A tryptophan lies on a surface loop of mammalian mitochondrial thioredoxin, just ahead of the cysteine pair with which the protein reduces disulfides. Its broad indole ring marked one side of the site addressed here by a 63-residue minibinder. All structures and binding outcomes described below came from computational prediction, and none was measured.

Target sequence: MAQRLLLGRFLTSVISRKPPQGVWASLTSKTLQTPQYNAGGLTVMPSPARTVHTTRVCLTTFNVQDGPDFQDRVVNSETPVVVDFHAQWCGPCKILGPRLEKMVAKQHGKVVMAKVDIDDHTDLAIEYEVSAVPTVLAIKNGDVVDKFVGIKDEDQLEAFLKKLIG

Starting binder sequence: NTIELEPFTHDGRLYIEVRIRRDDKPEYEYFYFIPPKDEDSKEKRDYYLEKARELAEEILKNQ

A model of the two together, with the target as the first chain:
Amino acid sequence: MAQRLLLGRFLTSVISRKPPQGVWASLTSKTLQTPQYNAGGLTVMPSPARTVHTTRVCLTTFNVQDGPDFQDRVVNSETPVVVDFHAQWCGPCKILGPRLEKMVAKQHGKVVMAKVDIDDHTDLAIEYEVSAVPTVLAIKNGDVVDKFVGIKDEDQLEAFLKKLIG
Amino acid sequence: NTIELEPFTHDGRLYIEVRIRRDDKPEYEYFYFIPPKDEDSKEKRDYYLEKARELAEEILKNQ
């Protein structure tokens, strides 16, 4: 049955955007019940909220765009990858992320960091059995070789990265 | 060691804030346990509280 909108999407049930200015971003009230969209037709643009999933083309840190991007840049990476699963509402994630990014940058390209927003990539979180945020996985040659949950200080992160780099 | 669990709902979804403190440290660490999205019953809440506690215990054991 064509599901709907109720499930619209388990990706983010609230699809509505909080369009502050009520300009373009607004739908009608909420999403699924747009005027003409009482019937659907709302997913005209595949763009997720306007923000581009800009993968920084930098050597050390990037945001994962989708499953194929994860496959190419994490699973198939020739360099060990630390994967930071996070959420925008997660306060500890906002402390760990920048700290881990700084520590990764100090490794001069021997490890890279992939950031995965669990609200955007629920399937990846499920696939890797991530049931908490923040969670960091260490992946080497496509295999998860280490993992931690919660905030770590710089000494702990350094030890984690050195163990991964070997 | 101390483990505190606090379930809450955000955007219609259940989360569990987990706060842990080791006996020899004054500060708490915390993180959020995320039950599966379509689980919304009282019985499942108790089940996921136990799962969150198990994760916290594993974290404390591994130091």

In the starting model, the binder's third strand ran along a target loop, with backbone hydrogen bonds from binder Tyr32 to target Val133 and from binder Ile34 to target Ser131. Binder His10 and Tyr15, on the first two strands, rested against the tryptophan, target Trp89, while Ile59 on the binder's helix met target Val149. Each round made one change to the binder and compared the result with the baseline, the best design up to that point.

Round 1 made the change Tyr15→Trp, and the modelled interface deteriorated. Both residues packed against target Trp89, so the contacts alone did not explain the decline. The bulkier indole may have fitted less comfortably, or the tyrosine hydroxyl may have been useful. Tyr15 was kept.

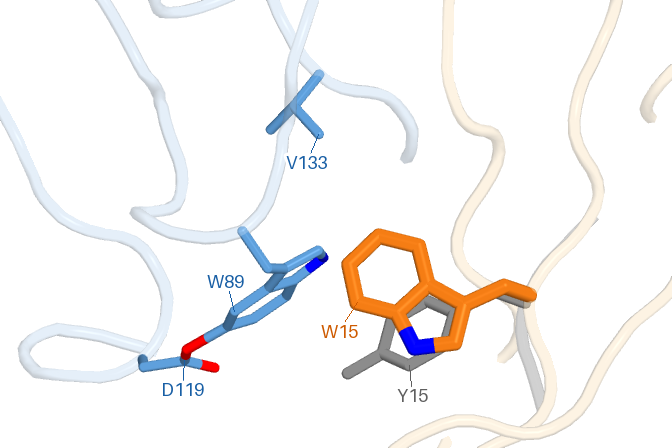
Tyr15→Trp beside target Trp89, Asp119 and Val133, with the old side chain in gray, the new one in orange and the target's residues in blue. Here and below, any dashes link polar atoms that lie close in one sampled model; the text counts only contacts that most of the models share.

In round 2, Lys37→Val was predicted to be harmless, though it brought no gain. Neither the long, charged lysine nor the short, nonpolar valine made lasting contact with the target from this binder loop. The baseline stayed as it was.

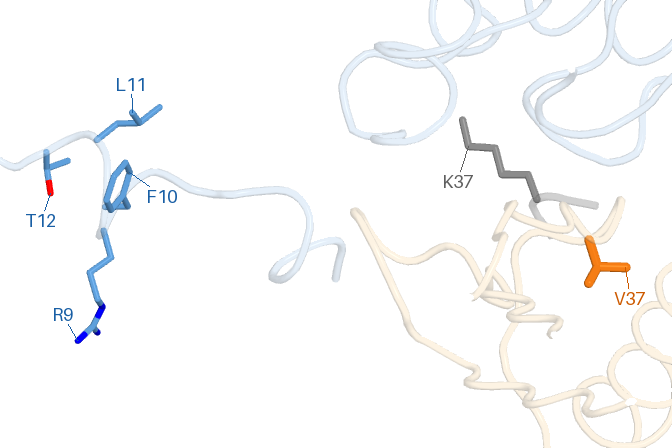
Lys37→Val, shown with the target's Arg9, Phe10, Leu11 and Thr12.

Round 3 reversed the charge at that position with Lys37→Glu, which left predicted binding essentially unchanged. The binder's pose shifted, but glutamate also found no stable partner on the target. Tolerance of positive, neutral and negative side chains suggested that position 37 lay outside the working interface. The lysine remained.

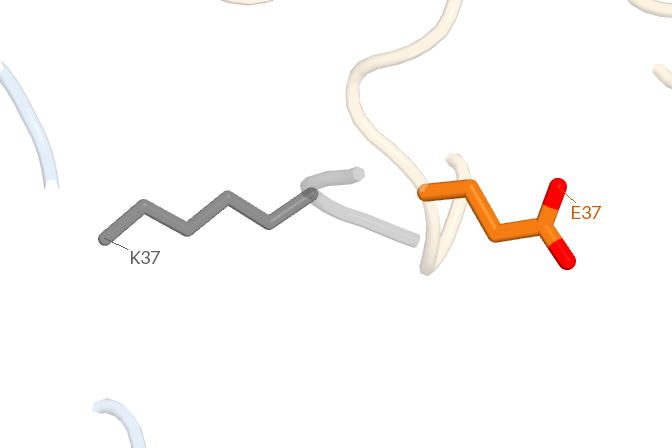
Lys37→Glu with the old binder laid onto the new pose, where no target residue is close enough to be drawn.

Ile34→Ser, in round 4, was predicted to weaken binding severely. The isoleucine had nestled against target Ile118, Ser131, Ala132 and Val133, beside its own backbone hydrogen bond to Ser131. With serine, the binder could no longer be placed reliably on the target. Serine has the same backbone groups, so the likely cause was the loss of a nonpolar side chain large enough to cover this greasy patch. The change was discarded.

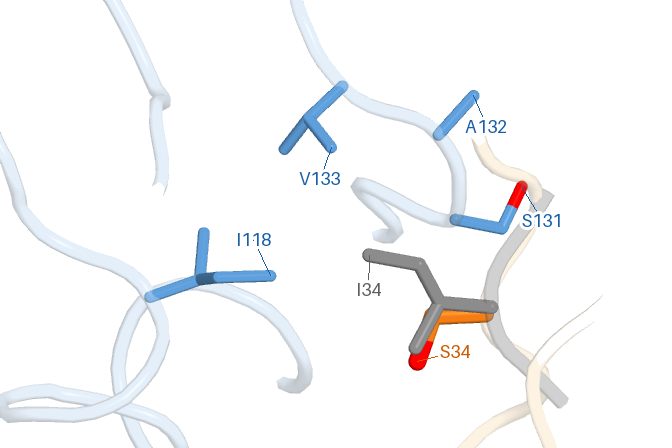
Ile34→Ser among target Ile118, Ser131, Ala132 and Val133.

Round 5 introduced Leu55→Tyr, and the modelled interface improved greatly. From its place on the binder's helix, leucine had only grazed target Ala132. Tyrosine packed against Ser131, Ala132 and Val149, and on the first strand binder Phe8 came into contact with target Trp89. The longer aromatic side chain probably bridged a gap between the helix and the target, and may have helped the whole binder settle. This design became the baseline.

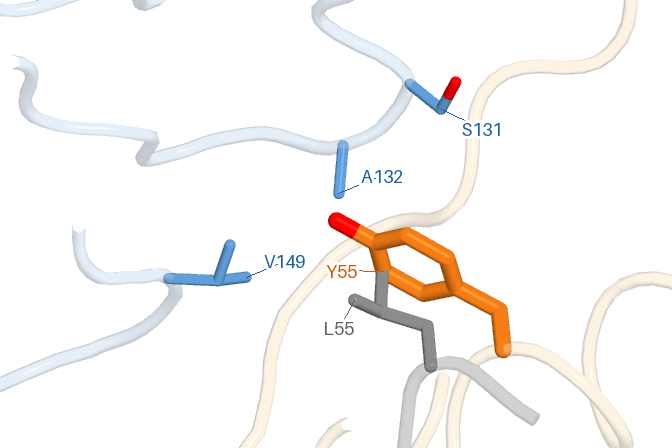
Leu55→Tyr with target Ser131, Ala132 and Val149.

Phe31→Tyr followed in round 6 and made no appreciable difference to predicted binding. On the third strand, the tyrosine ring lay against target Ala132 and Val149 as the phenylalanine had, although binder Tyr55 lost its contact with Ala132. The added hydroxyl seemed to be accommodated without contributing anything, and Phe31 stayed.

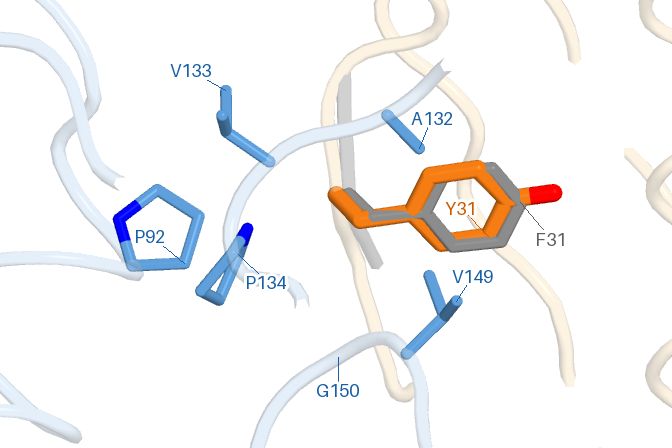
Phe31→Tyr near target Ala132, Pro134 and Val149.

With Phe31→Val in round 7, the modelled interface deteriorated sharply. Valine still touched target Val149 but no longer reached Ala132, and the neighbouring binder Tyr32 lost its packing on target Val133. A new hydrogen bond from binder Tyr15 to target Asp119 did not make up the difference. Valine was presumably too short to span the surface that either aromatic ring had covered, and it was not carried forward.

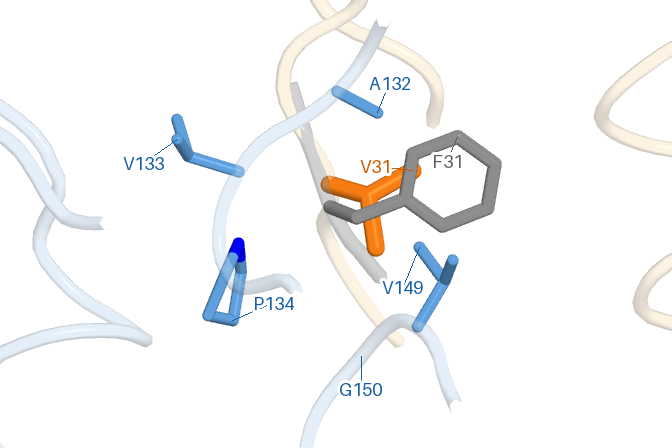
Phe31→Val near target Ala132, Val133 and Val149.

Round 8 tested Phe33→Thr, which was predicted to be very harmful. Phenylalanine, also on the third strand, had packed on target Ser131, whereas threonine only brushed Ser131 and Ala132. The losses spread, as binder Tyr32 gave up its packing on target Val133 and binder Tyr55 its packing on Ala132. This suggested that the ring supported the surrounding interface in addition to making its own modest contact. The baseline was unchanged.

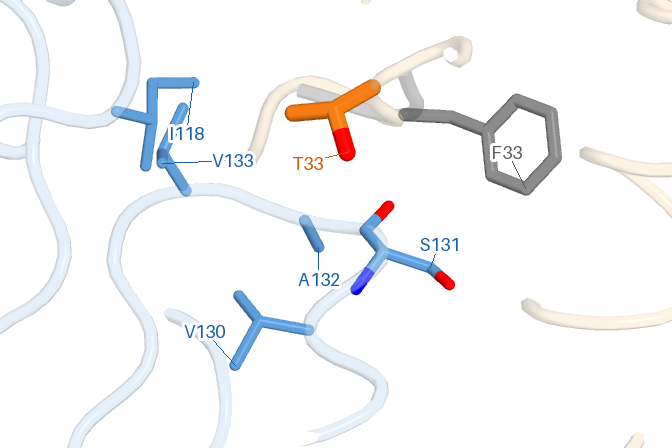
Phe33→Thr near target Ser131, Ala132 and Val133, with the old binder laid onto the new pose.

In round 9, His10→Arg was predicted to strengthen binding. Both side chains packed on target Trp89, so no new partner accounted for the gain. One plausible explanation was that arginine's flat, positively charged guanidinium group can lie over an indole ring in a cation–π interaction, which the shorter and mostly neutral histidine offers less readily. Arg10 joined Tyr55 in the baseline.

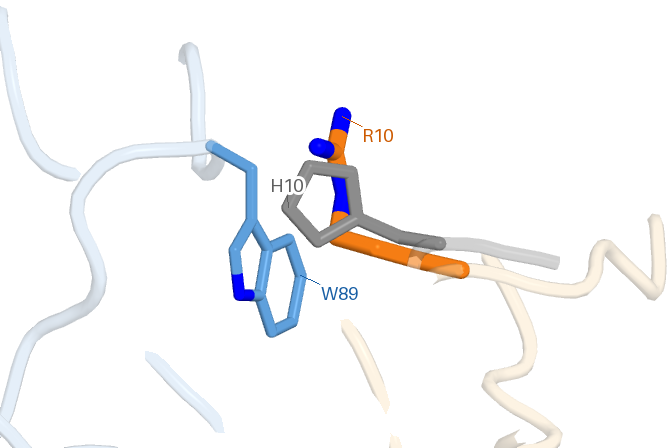
His10→Arg beside target Trp89.

Round 10 returned to the second strand with Tyr15→Phe, and the modelled interface deteriorated. Packing on target Trp89 persisted. Since both phenylalanine and tryptophan had fallen short of tyrosine, the hydroxyl they lacked offered a common explanation. It could have favored the nearby target Asp119, although that hydrogen bond had appeared in round 7 and was not a steady feature of the baseline. Tyr15 was again retained.

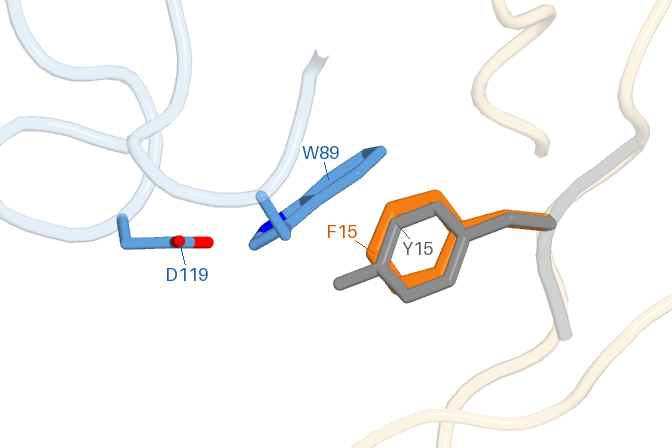
Tyr15→Phe with target Trp89 and Asp119.

The change in round 11, Arg10→Trp, was predicted to be harmful. The new indole packed on target Trp89, and binder Tyr55 picked up a contact with target Ser131 that had not been steady in this baseline, so the contacts gave no clear reason for the result. Arginine had now outperformed two aromatic residues, consistent with a benefit from its charge or flexible reach, and it stayed.

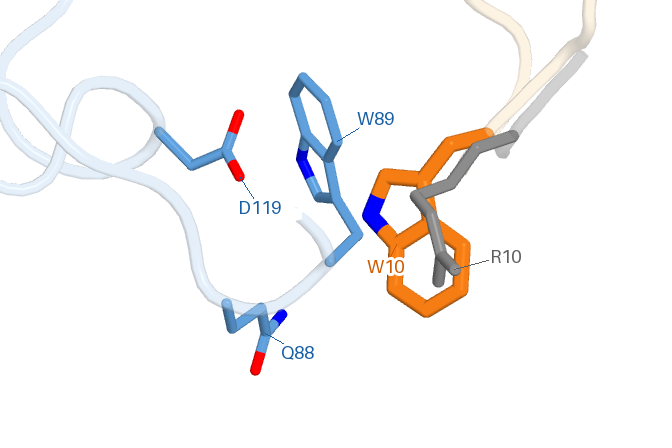
Arg10→Trp near target Gln88, Trp89 and Asp119.

Round 12 tried Phe31→Met, which was predicted to weaken binding substantially. The ring's firm packing on target Ala132 and Val149 gave way to glancing contacts with Pro92, Val133, Pro134, Val149 and Gly150. Methionine is nonpolar and longer than valine, but it is narrow and flexible. Taken with rounds 6 and 7, the result pointed to a need for a flat, rigid ring, and Phe31 was kept.

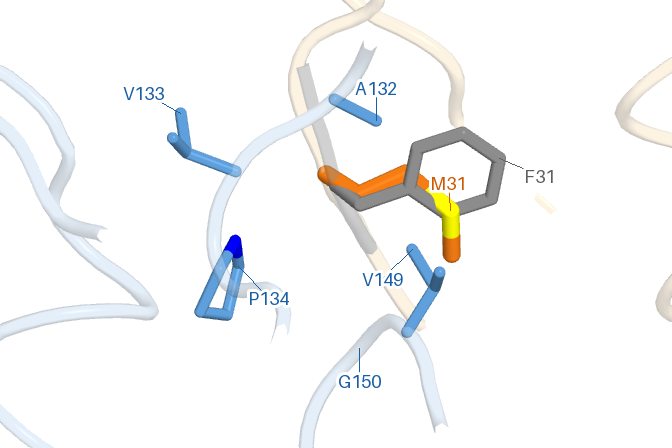
Phe31→Met among target Ala132, Val133, Pro134, Val149 and Gly150.

After Tyr55→Asp in round 13, the modelled interface deteriorated markedly. Packing on target Ala132 and Val149 disappeared, leaving only a faint touch on Ser131. The binder's C-terminal Gln63, which in the baseline lay against target Phe148 and hydrogen-bonded to the backbone of Val149, let go of both. Aspartate probably shared leucine's lack of reach while also bringing a charge toward a nonpolar surface. The baseline kept its tyrosine.

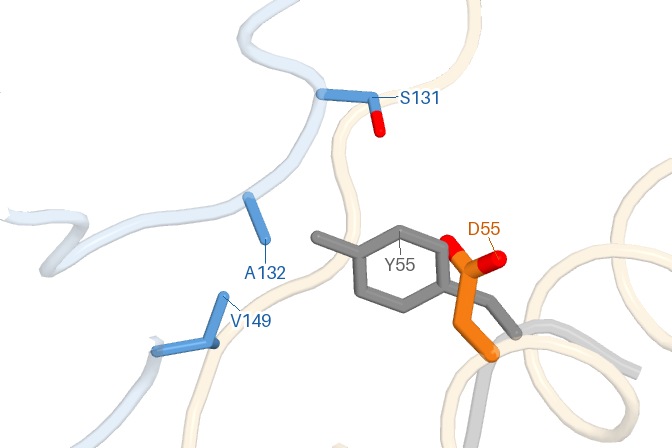
Tyr55→Asp with target Ser131, Ala132 and Val149.

Phe33→Lys, in round 14, was predicted to be strongly harmful. Lysine still packed on target Ser131 and even formed a hydrogen bond to it, but binder Gln63 lost its bond to the backbone of target Val149. Both a small polar residue and a long charged one had now fared poorly here, suggesting that the ring's nonpolar bulk mattered more than a hydrogen bond, perhaps by holding the binder in shape. Phe33 remained.

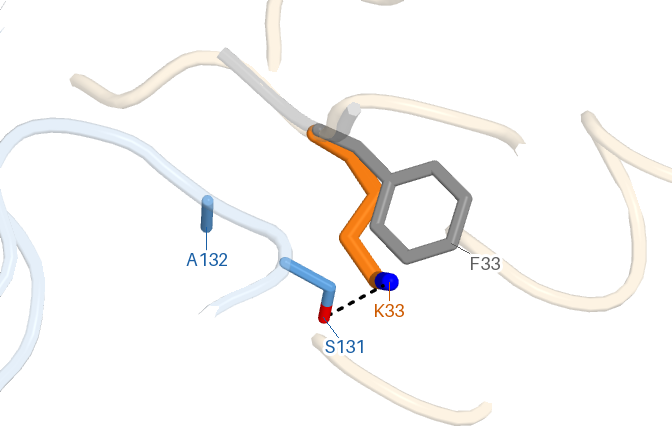
Phe33→Lys beside target Ser131 and Ala132.

Round 15 made the change Ile59→His, which was predicted to weaken binding. Histidine preserved the contact from the binder's helix to target Val149, but Gln63, about one turn further along, lost both its packing on target Phe148 and its hydrogen bond to Val149. A polar imidazole was probably a poorer match for valine than isoleucine had been, and may have unsettled the end of the helix. The change was dropped.

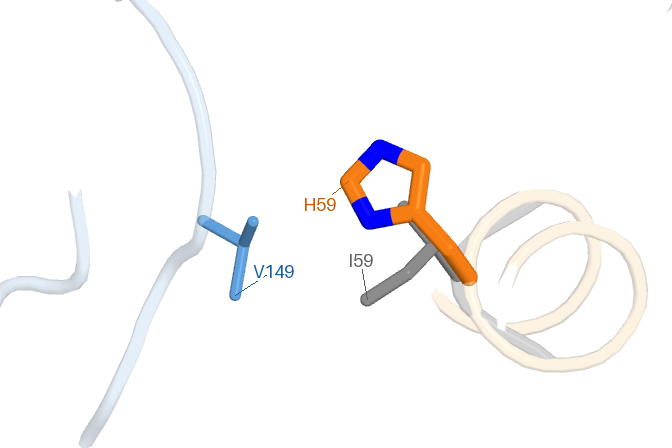
Ile59→His beside target Val149.

In round 16, Tyr32→Ser caused a large deterioration of the modelled interface. From the third strand, tyrosine had packed against target Trp89, Cys90, Pro92 and Val133. Serine kept the Trp89 contact and the backbone hydrogen bond to Val133, but lost the remaining packing. Binder Tyr30 gained packing and a backbone hydrogen bond with target Ile151, while binder Glu27 came close to the like-charged target Asp153. Backbone pairing apparently could not replace a ring lying across the active-site surface, and Tyr32 was retained.

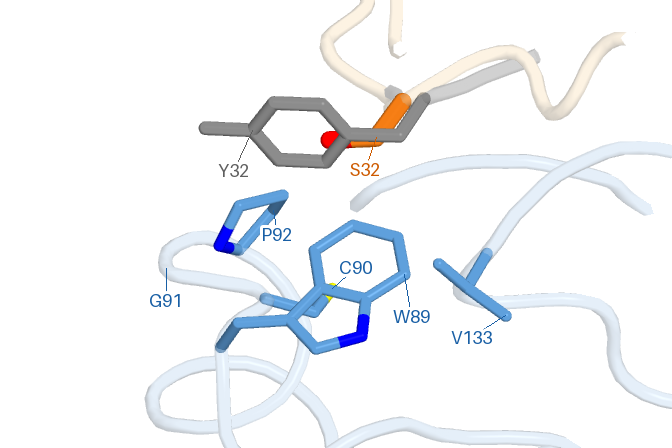
Tyr32→Ser among target Trp89, Cys90, Gly91, Pro92 and Val133.

Round 17 introduced Tyr30→Ile, and the modelled interface improved. Either residue packed on target Pro92, so the contacts did not reveal the cause. A compact nonpolar side chain may have fitted the proline ring more neatly, and β-branched residues such as isoleucine also tend to stabilize strands. Ile30 entered the baseline.

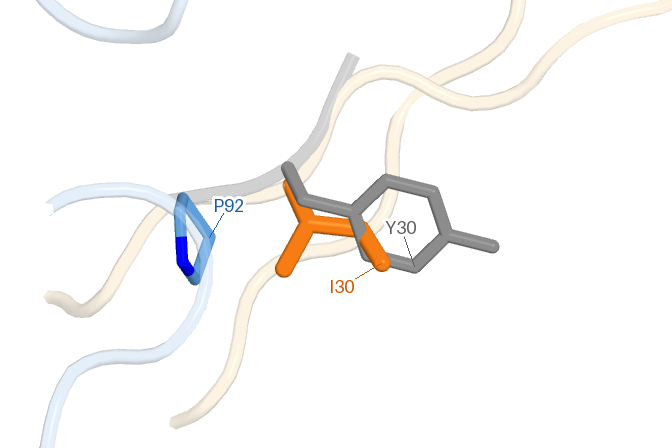
Tyr30→Ile beside target Pro92.

The best design overall therefore carried His10→Arg + Tyr30→Ile + Leu55→Tyr. It was predicted to bind far more strongly than the starting design, and its interface was modelled with confidence.

Final binder sequence: NTIELEPFTRDGRLYIEVRIRRDDKPEYEIFYFIPPKDEDSKEKRDYYLEKAREYAEEILKNQ

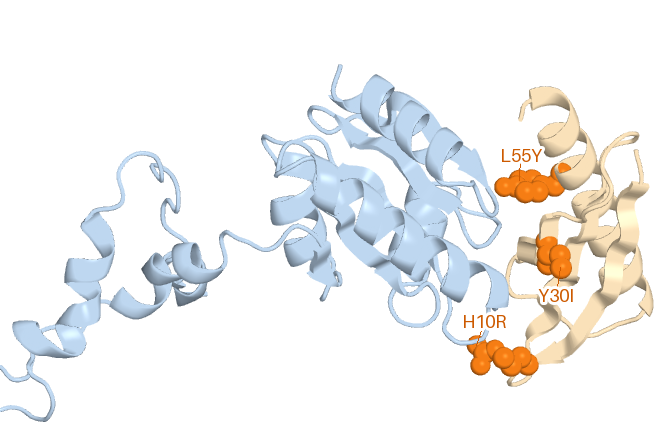
The final complex, with the target in pale blue, the binder in pale orange and the side chains that differ from the start as orange spheres.

For this target, the predictions favored a binder strand that paired with the backbone of target Ser131 and Val133 and carried substantial, mostly nonpolar side chains. Along that strand and the start of the next loop, the preferred binder residues were isoleucine at 30 against target Pro92, phenylalanine or tyrosine at 31 over Ala132 and Val149, tyrosine at 32 across Trp89, Cys90 and Pro92, phenylalanine at 33 by Ser131, and isoleucine at 34 against Ile118 and Val133. Around target Trp89, they favored arginine at binder position 10 and tyrosine at 15, with binder Phe8 also in contact. On the helix, they favored a far-reaching aromatic residue at 55 and a nonpolar one at 59, both facing target Val149, with binder Gln63 reaching target Phe148 just beyond. Binder position 37 accepted every substitution tried.

The models disfavored small or flexible replacements at binder positions 31 to 34, a short acidic residue at 55, histidine at 59, and tryptophan at 10 or 15, as well as removal of the hydroxyl from binder Tyr15. Where close packing or an aromatic ring was lost, a new hydrogen bond did not restore predicted binding.